Side-chain replacements in a minibinder against a streptococcal CPBP protease

Target sequence: MIFFTTVVSQPILEEILFRGILQEKLSRVSFWLSIIVTSVIFSYIHGNDTILNTQFISSLIYGMAYQTSKDLRFPIINHSLQNLIVLLTVVLLK

Starting binder sequence: SFEDFLKFQLAAKGISFDLFKEAVKNGNAEEKFDELLKALKESFKENPPSPEAQKIYEKAFDNFYKNFKEFVKEQQ

Backbone model:
């Protein structure tokens, strides 16, 4: 259950909110502004005070995937695969 | 390439690619991945996503698994 939430459920919900709603609205102003501002908010909400953290960089990647395709499937899958790779790393180091 | 994809995703999470490669070489990487994938598939059965989402994820995981097994062999 925890793996499914982390790899599937959470990426779907987060990308709908951050890319489907927030970044989409901001993209009406600027391609790069939408990606950067969305990524600052994404990083902040994930509990970090510093902007330049792993959550910020991940959000830039998901944001690029969304803006270049305009298709939520790409950032959702990218997010899911990143979380899978992280979980796999943890399992391998045990 | 798959290796470049891995490097990029690991870098985005602050994980050393060299550390990841060493973990793959020193562990039962294929067995541990199979266990993780089995747990994910069991979760699909318990809480099935929409047919479209399930198809997309199955294709994505299947492709990742195939490439990861090749990557593991290259590290041996």
């Amino acid at each position: 259950m925890i793996f499914f939430t982390t790899v599937v459920s959470q990426p779907i919900l987060e990308e709908i909110l951050f890319r489907g709603i927030l970044q989409e609205k901001l993209s009406r102003v600027s391609f790069w502004l939408s990606i950067i501002v969305t990524s600052v908010i994404f990083s902040y909400i994930h509990g970090n005070d510093t902007i330049l953290n792993t959550q910020f960089i991940s959000s830039l990647i998901y944001g690029m995937a969304y803006q270049t395709s305009k298709d939520l499937r790409f950032p959702i899958i990218n997010h899911s695969l990143q979380n899978l790779i992280v979980l796999l790393t943890v399992v391998l180091l045990k | 390439s798959f290796e470049d994809f891995l490097k990029f995703q690991l870098a985005a999470k602050g994980i050393s690619f060299d550390l990841f490669k060493e973990a793959v070489k020193n562990g039962n990487a294929e067995e541990k991945f199979d266990e993780l994938l089995k747990a994910l598939k069991e979760s699909f059965k318990e809480n099935p996503p929409s047919p479209e989402a399930q198809k997309i994820y199955e294709k994505a995981f299947d492709n990742f698994y195939k490439n990861f097994k090749e990557f593991v062999k290259e590290q041996q």

The target was a CPBP family intramembrane metalloprotease from Streptococcus, and the binder a four-helix, 76-residue design. The site was helical and mostly hydrophobic, centred on target Leu81, Leu84, Ile85, Leu88 and Leu92, with Phe3, Phe4 and Val7 alongside and polar groups at Arg73, Asn78, Ser80 and Gln82. All structures and effects here were computed, not measured in experiments.

1. Phe20Tyr, in binder helix 2, reduced predicted binding relative to the starting design. Either ring lay against target Thr89 and Leu92. The added hydroxyl found no hydrogen-bond partner on the target, so it may have cost desolvation for no return.

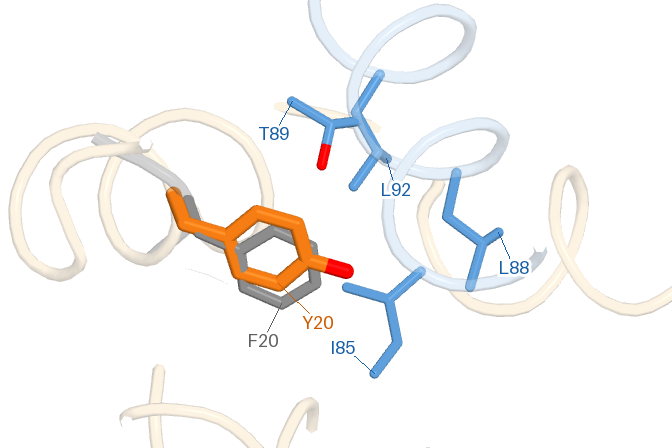
Phe20Tyr near target Thr89 and Leu92, with the old side chain gray, the new one orange and target residues blue. These views use one predicted model apiece and draw its polar contacts as dashes; the description keeps to bonds found in a majority of the models.

2. With Phe33Leu introduced in helix 3, predicted affinity rose, and this mutant became the current lead. Leucine kept the contacts with target Leu84 and Leu88, while target Leu92 traded binder Phe20 for Ala29. A smaller aliphatic side chain probably fitted these leucines more easily than a rigid ring.

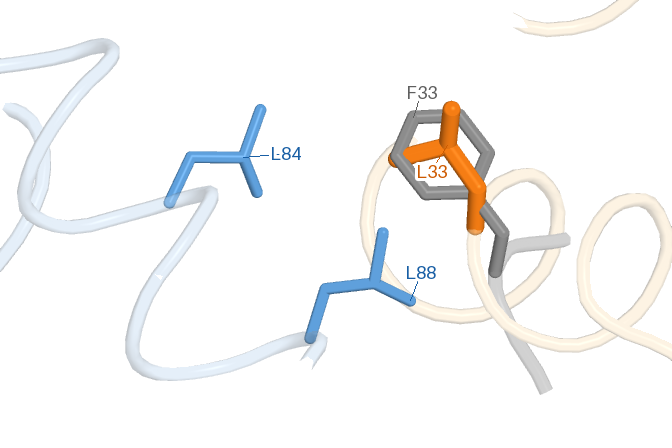
Phe33Leu beside target Leu84 and Leu88.

3. Leu40Ile, in helix 3, came out as affinity-preserving in the model, so the lead stayed. Isoleucine still touched target Phe3 and Val7 and also reached Phe4. Either isomer apparently suited this greasy patch.

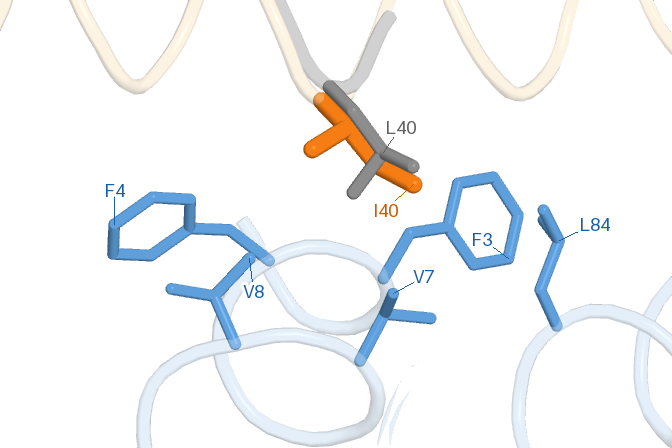
Leu40Ile near target Phe3, Phe4 and Val7.

4. Ala23Leu, in helix 2, left the predicted hold about as it was and was not kept. Alanine had only grazed target Leu92 and Leu93, whereas leucine rested on both. However, binder Leu19 lost target Leu93 and Phe20 lost target Thr89, perhaps cancelling the gain.

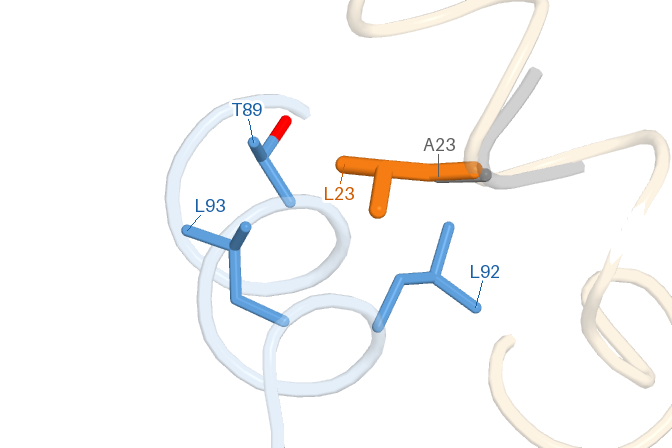
Ala23Leu beside target Leu92 and Leu93.

5. The Ile56Met mutant's modelled grip was no tighter or looser than the lead's. Both hydrophobic side chains lay against target Arg73 and Ile77 from helix 4, so methionine seemed to do the same job. Isoleucine stayed.

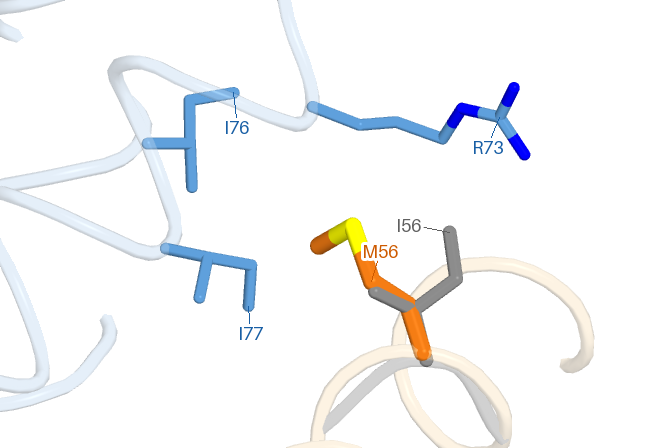
Ile56Met next to target Arg73 and Ile77.

6. When Leu33Phe and Ile56Glu went into the current lead together, predicted binding weakened. Glu56 formed a salt bridge with target Arg73 but gave up Ile77. Phe33 still met target Leu84 and Leu88, while binder Leu36 and Phe64 both lost Leu84. Restoring the ring undid mutant 2 and could account for the drop, leaving the glutamate's own effect unknown.

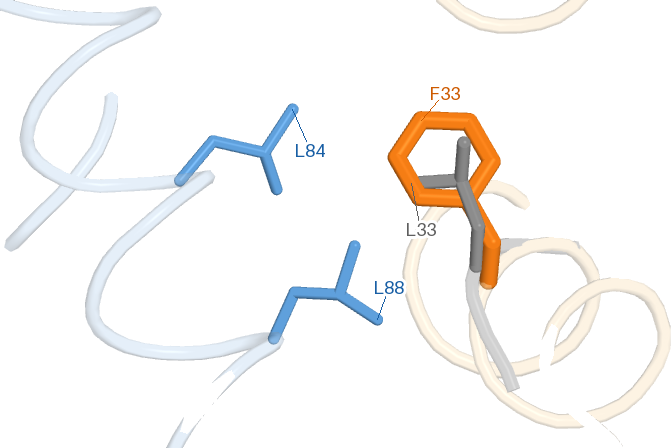
Leu33Phe against target Leu84 and Leu88.

7. Leu33Tyr reduced predicted binding relative to the lead. Tyrosine kept target Leu84 and Leu88, but binder Leu36 lost target Leu84 and Leu87, and Ala29 lost Leu92. As with phenylalanine, the ring seemed to hold its place at its neighbours' expense.

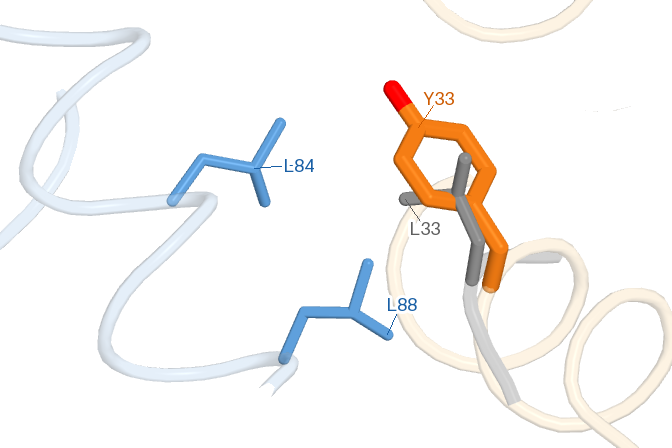
Leu33Tyr beside target Leu84 and Leu88.

8. With Lys13Asn in helix 1, computed affinity fell. Lysine had stretched across target Gln82 and Val86, whereas the shorter asparagine reached only Val86. Binder Gln9 also lost its hydrogen bond to target Asn78. New contacts elsewhere apparently did not offset these polar-patch losses.

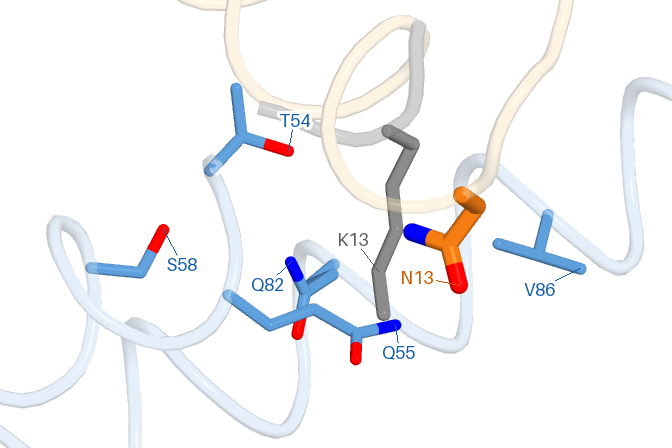
Lys13Asn near target Ser58, Gln82 and Val86.

9. Ala29Ile, in helix 3, was predicted to be strongly affinity-lowering. Isoleucine added target Leu88 to alanine's contact with Leu92, but binder Lys32, Leu33 and Leu36 lost target Leu92, Leu84 and Leu87 respectively. The branched side chain probably wedged this helix away from its best fit.

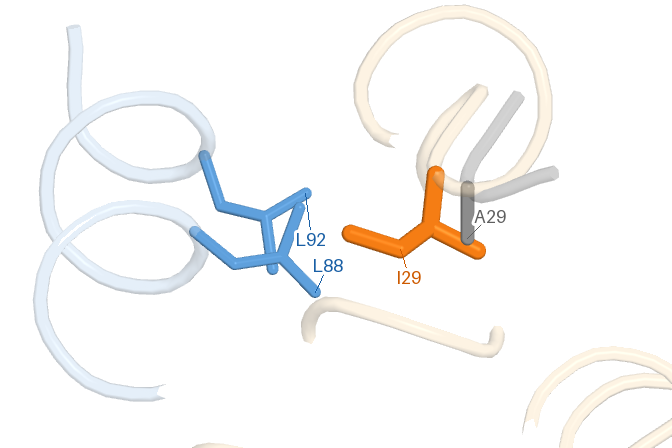
Ala29Ile beside target Leu88 and Leu92.

10. Lys32Arg with Ser43Gly, both in helix 3, left the modelled hold essentially unchanged, and the pair was dropped. Arginine lay on target Val91 and Leu92 as lysine had, presumably through its aliphatic stem. Glycine only brushed target Phe4, which serine had rested against.

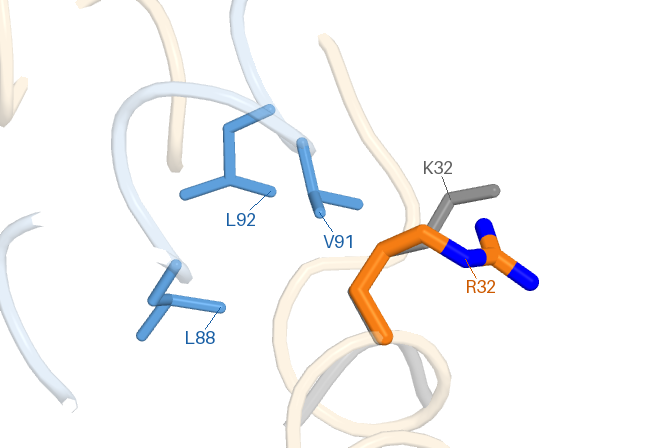
Lys32Arg near target Val91 and Leu92.

11. The Ser43Gly and Tyr57Phe mutant's predicted grip matched the lead's, which stayed. Gly43 again only skimmed target Phe4. In helix 4, Phe57 kept tyrosine's packing on target Val8, Ile12, Ile76, Ile77 and Ser80 but lost the hydrogen bond to Ser80, suggesting that the ring mattered more than its hydroxyl.

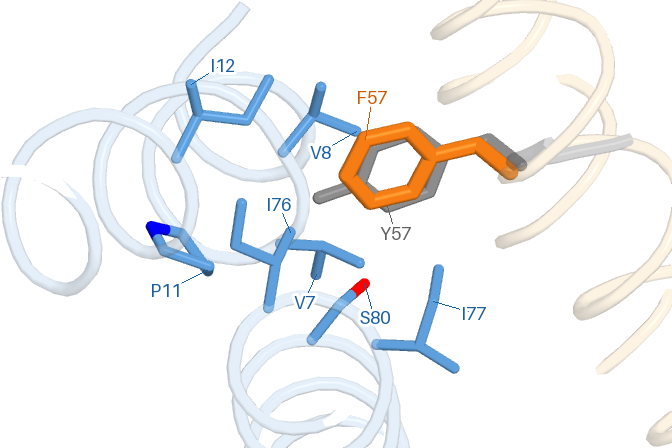
Tyr57Phe among target Val8, Ile12, Ile76, Ile77 and Ser80.

12. When Phe8Ile and Ser43Gly were introduced, predicted binding improved, and both were carried into a new lead. In helix 1, Phe8 had hardly reached target Ile61, whereas isoleucine settled against it. Gly43 again loosened the contact with target Phe4. Since the earlier glycine pairings were neutral, Ile8 was the likelier contributor, though it was never tried alone.

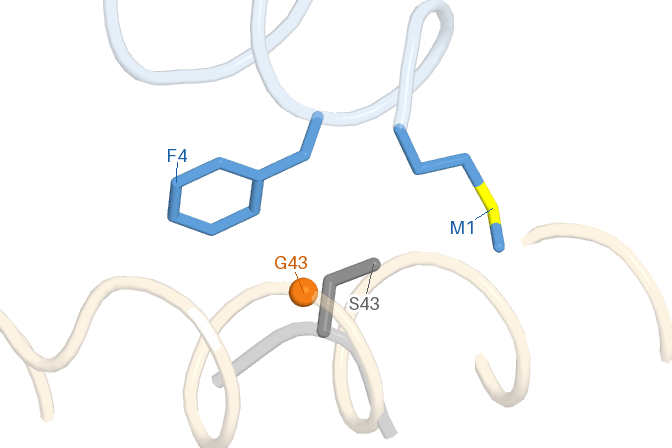
Ser43Gly near target Met1 and Phe4.

13. Ala29Ser did essentially nothing to predicted binding, and alanine stayed. Serine kept the contact with target Leu92. Set beside the isoleucine result, this suggested that small size mattered more here than polarity.

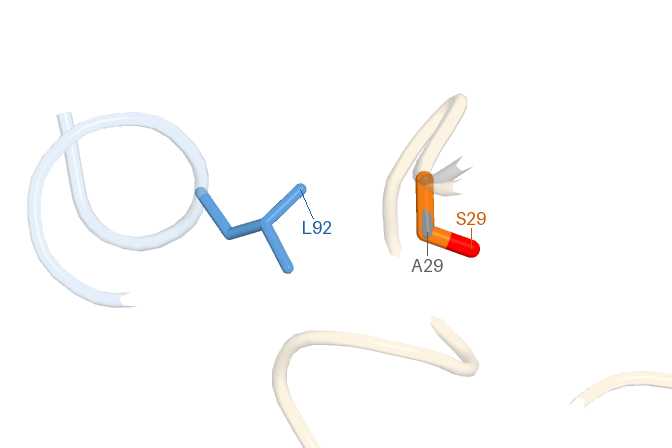
Ala29Ser beside target Leu92.

14. With Phe64Ile in helix 4, modelled affinity dropped. Isoleucine still touched target Leu81, Leu84 and Ile85, but neighbouring binder Phe61 lost Leu81 and Leu84. The larger ring probably filled this central patch better and helped position Phe61.

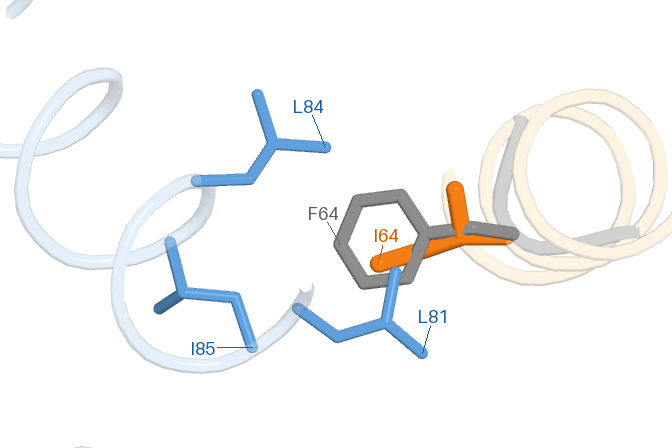
Phe64Ile against target Leu81, Leu84 and Ile85.

15. Gly43Gln was predicted to preserve affinity and was not adopted. Glutamine reached target Met1 and Phe4, where glycine made almost no contact, while binder Leu36 exchanged target Phe3 for Leu87. This position seemed to contribute little either way.

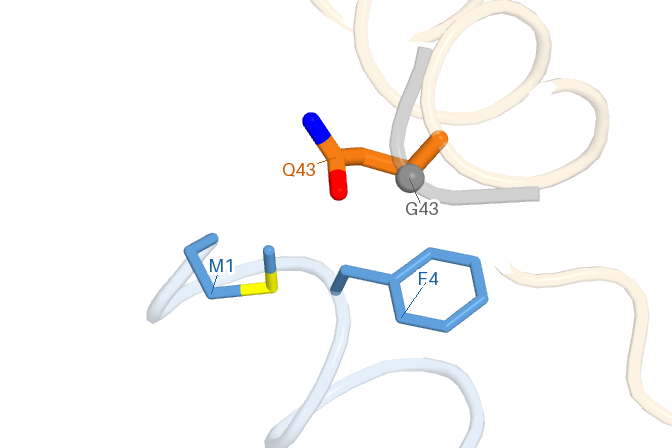
Gly43Gln near target Met1 and Phe4.

16. Val24Phe in helix 2 with Leu36Tyr in helix 3 left the predicted hold far looser than the lead's. Phe24 pressed on target Leu92, which valine had only grazed, and Tyr36 added target Leu87 to Phe3, Leu84 and Leu88. Meanwhile, binder Leu33 lost target Leu84 and Leu40 lost Val7. Crowding was plausible, but neither replacement could be blamed individually.

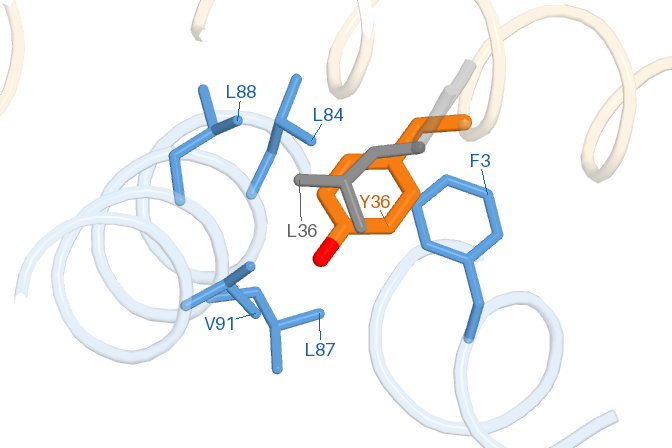
Leu36Tyr among target Phe3, Leu84, Leu87 and Leu88.

17. The Leu33Met mutant's computed grip was about the same as before, so leucine stayed. Methionine kept target Leu84 and Leu88, and binder Phe20 picked up target Ile85 and Leu88. This fitted a preference at position 33 for flexible, non-aromatic side chains.

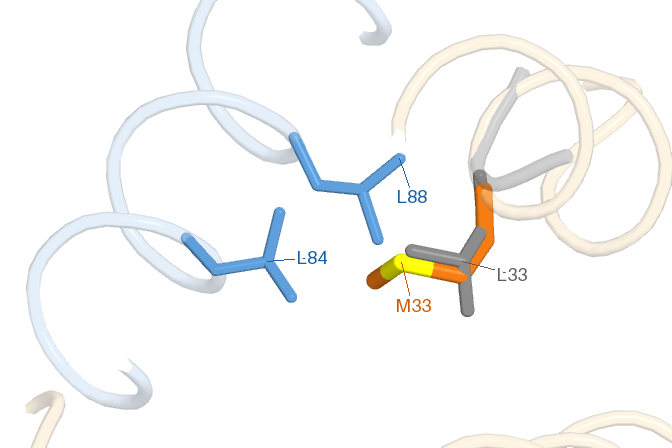
Leu33Met beside target Leu84 and Leu88.

18. When Leu40Ile and Tyr57Phe were combined, predicted binding was essentially unchanged, as was the lead. Ile40 again added target Phe4, and Phe57 again kept its packing without the hydrogen bond to target Ser80. Both behaved much as they had in earlier mutants.

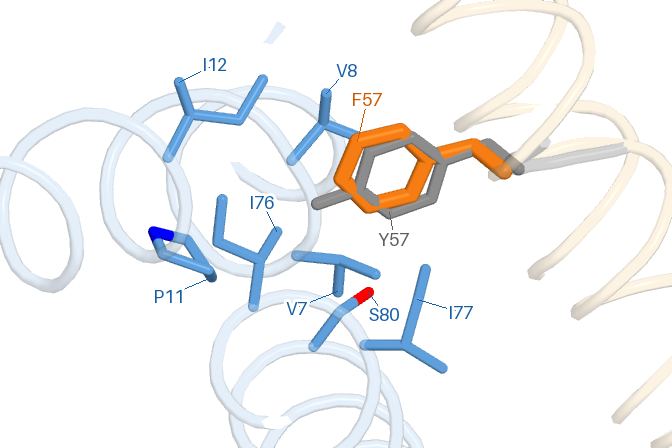
Tyr57Phe near target Val8, Ile12, Ile77 and Ser80.

19. Phe61Tyr, in helix 4, reduced predicted binding. Phenylalanine had touched target Val7, Leu81 and Leu84. Tyrosine kept only Leu81 and hydrogen-bonded to target Ser80, while binder Tyr57 switched its bond from Ser80 to the target Val8 backbone. The new bond apparently did not repay the lost hydrophobic packing.

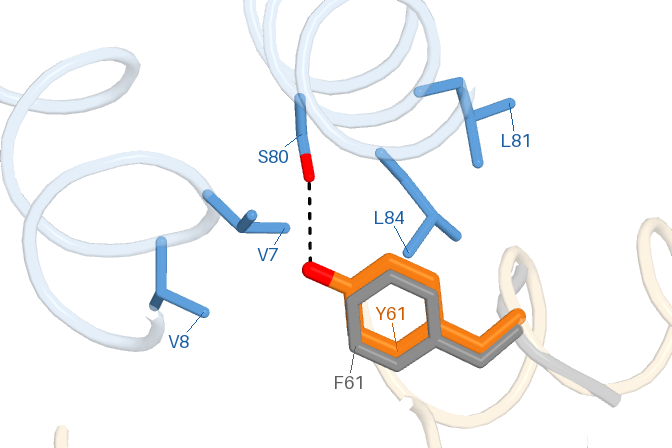
Phe61Tyr near target Val7, Ser80, Leu81 and Leu84.

The best design overall was mutant 12, carrying Phe8Ile, Phe33Leu and Ser43Gly. It was predicted to bind far better than the starting design, with a confidently modelled interface.

Final binder sequence: SFEDFLKIQLAAKGISFDLFKEAVKNGNAEEKLDELLKALKEGFKENPPSPEAQKIYEKAFDNFYKNFKEFVKEQQ

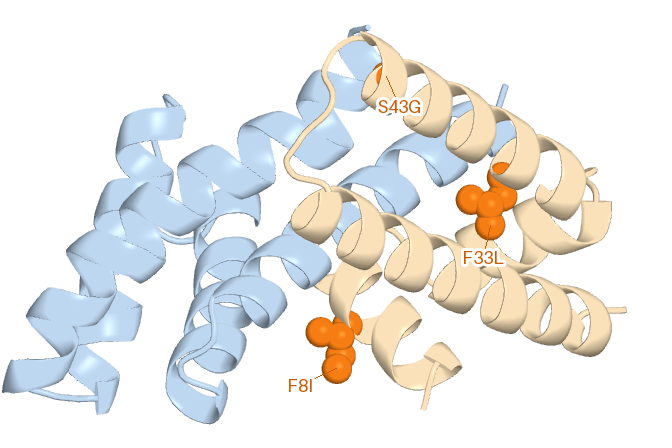
The final complex, with the target pale blue, the binder pale orange and side chains differing from the start as orange spheres.

For this target, the predictions favored a closely fitted hydrophobic surface. Binder Phe61 and Phe64 covered target Leu81 and Leu84, with leucine or methionine at 33 and Leu36 packing on target Leu84 and Leu88. Tyrosine or phenylalanine served at 57, leucine or isoleucine at 40, and isoleucine or methionine at 56. Position 29 needed to stay small beside target Leu92, and isoleucine at 8 probably suited target Ile61. At the polar patch, the long Lys13 was preferred to asparagine, with Gln9 hydrogen-bonding to target Asn78 and Gln82. Positions 23 and 43 were tolerant.

The predictions argued against rings at 33, branched bulk at 29, tyrosine at 20 or 61, isoleucine at 64, and the pairing of Phe24 with Tyr36. Extra contacts at one position tended not to help when its neighbours lost theirs.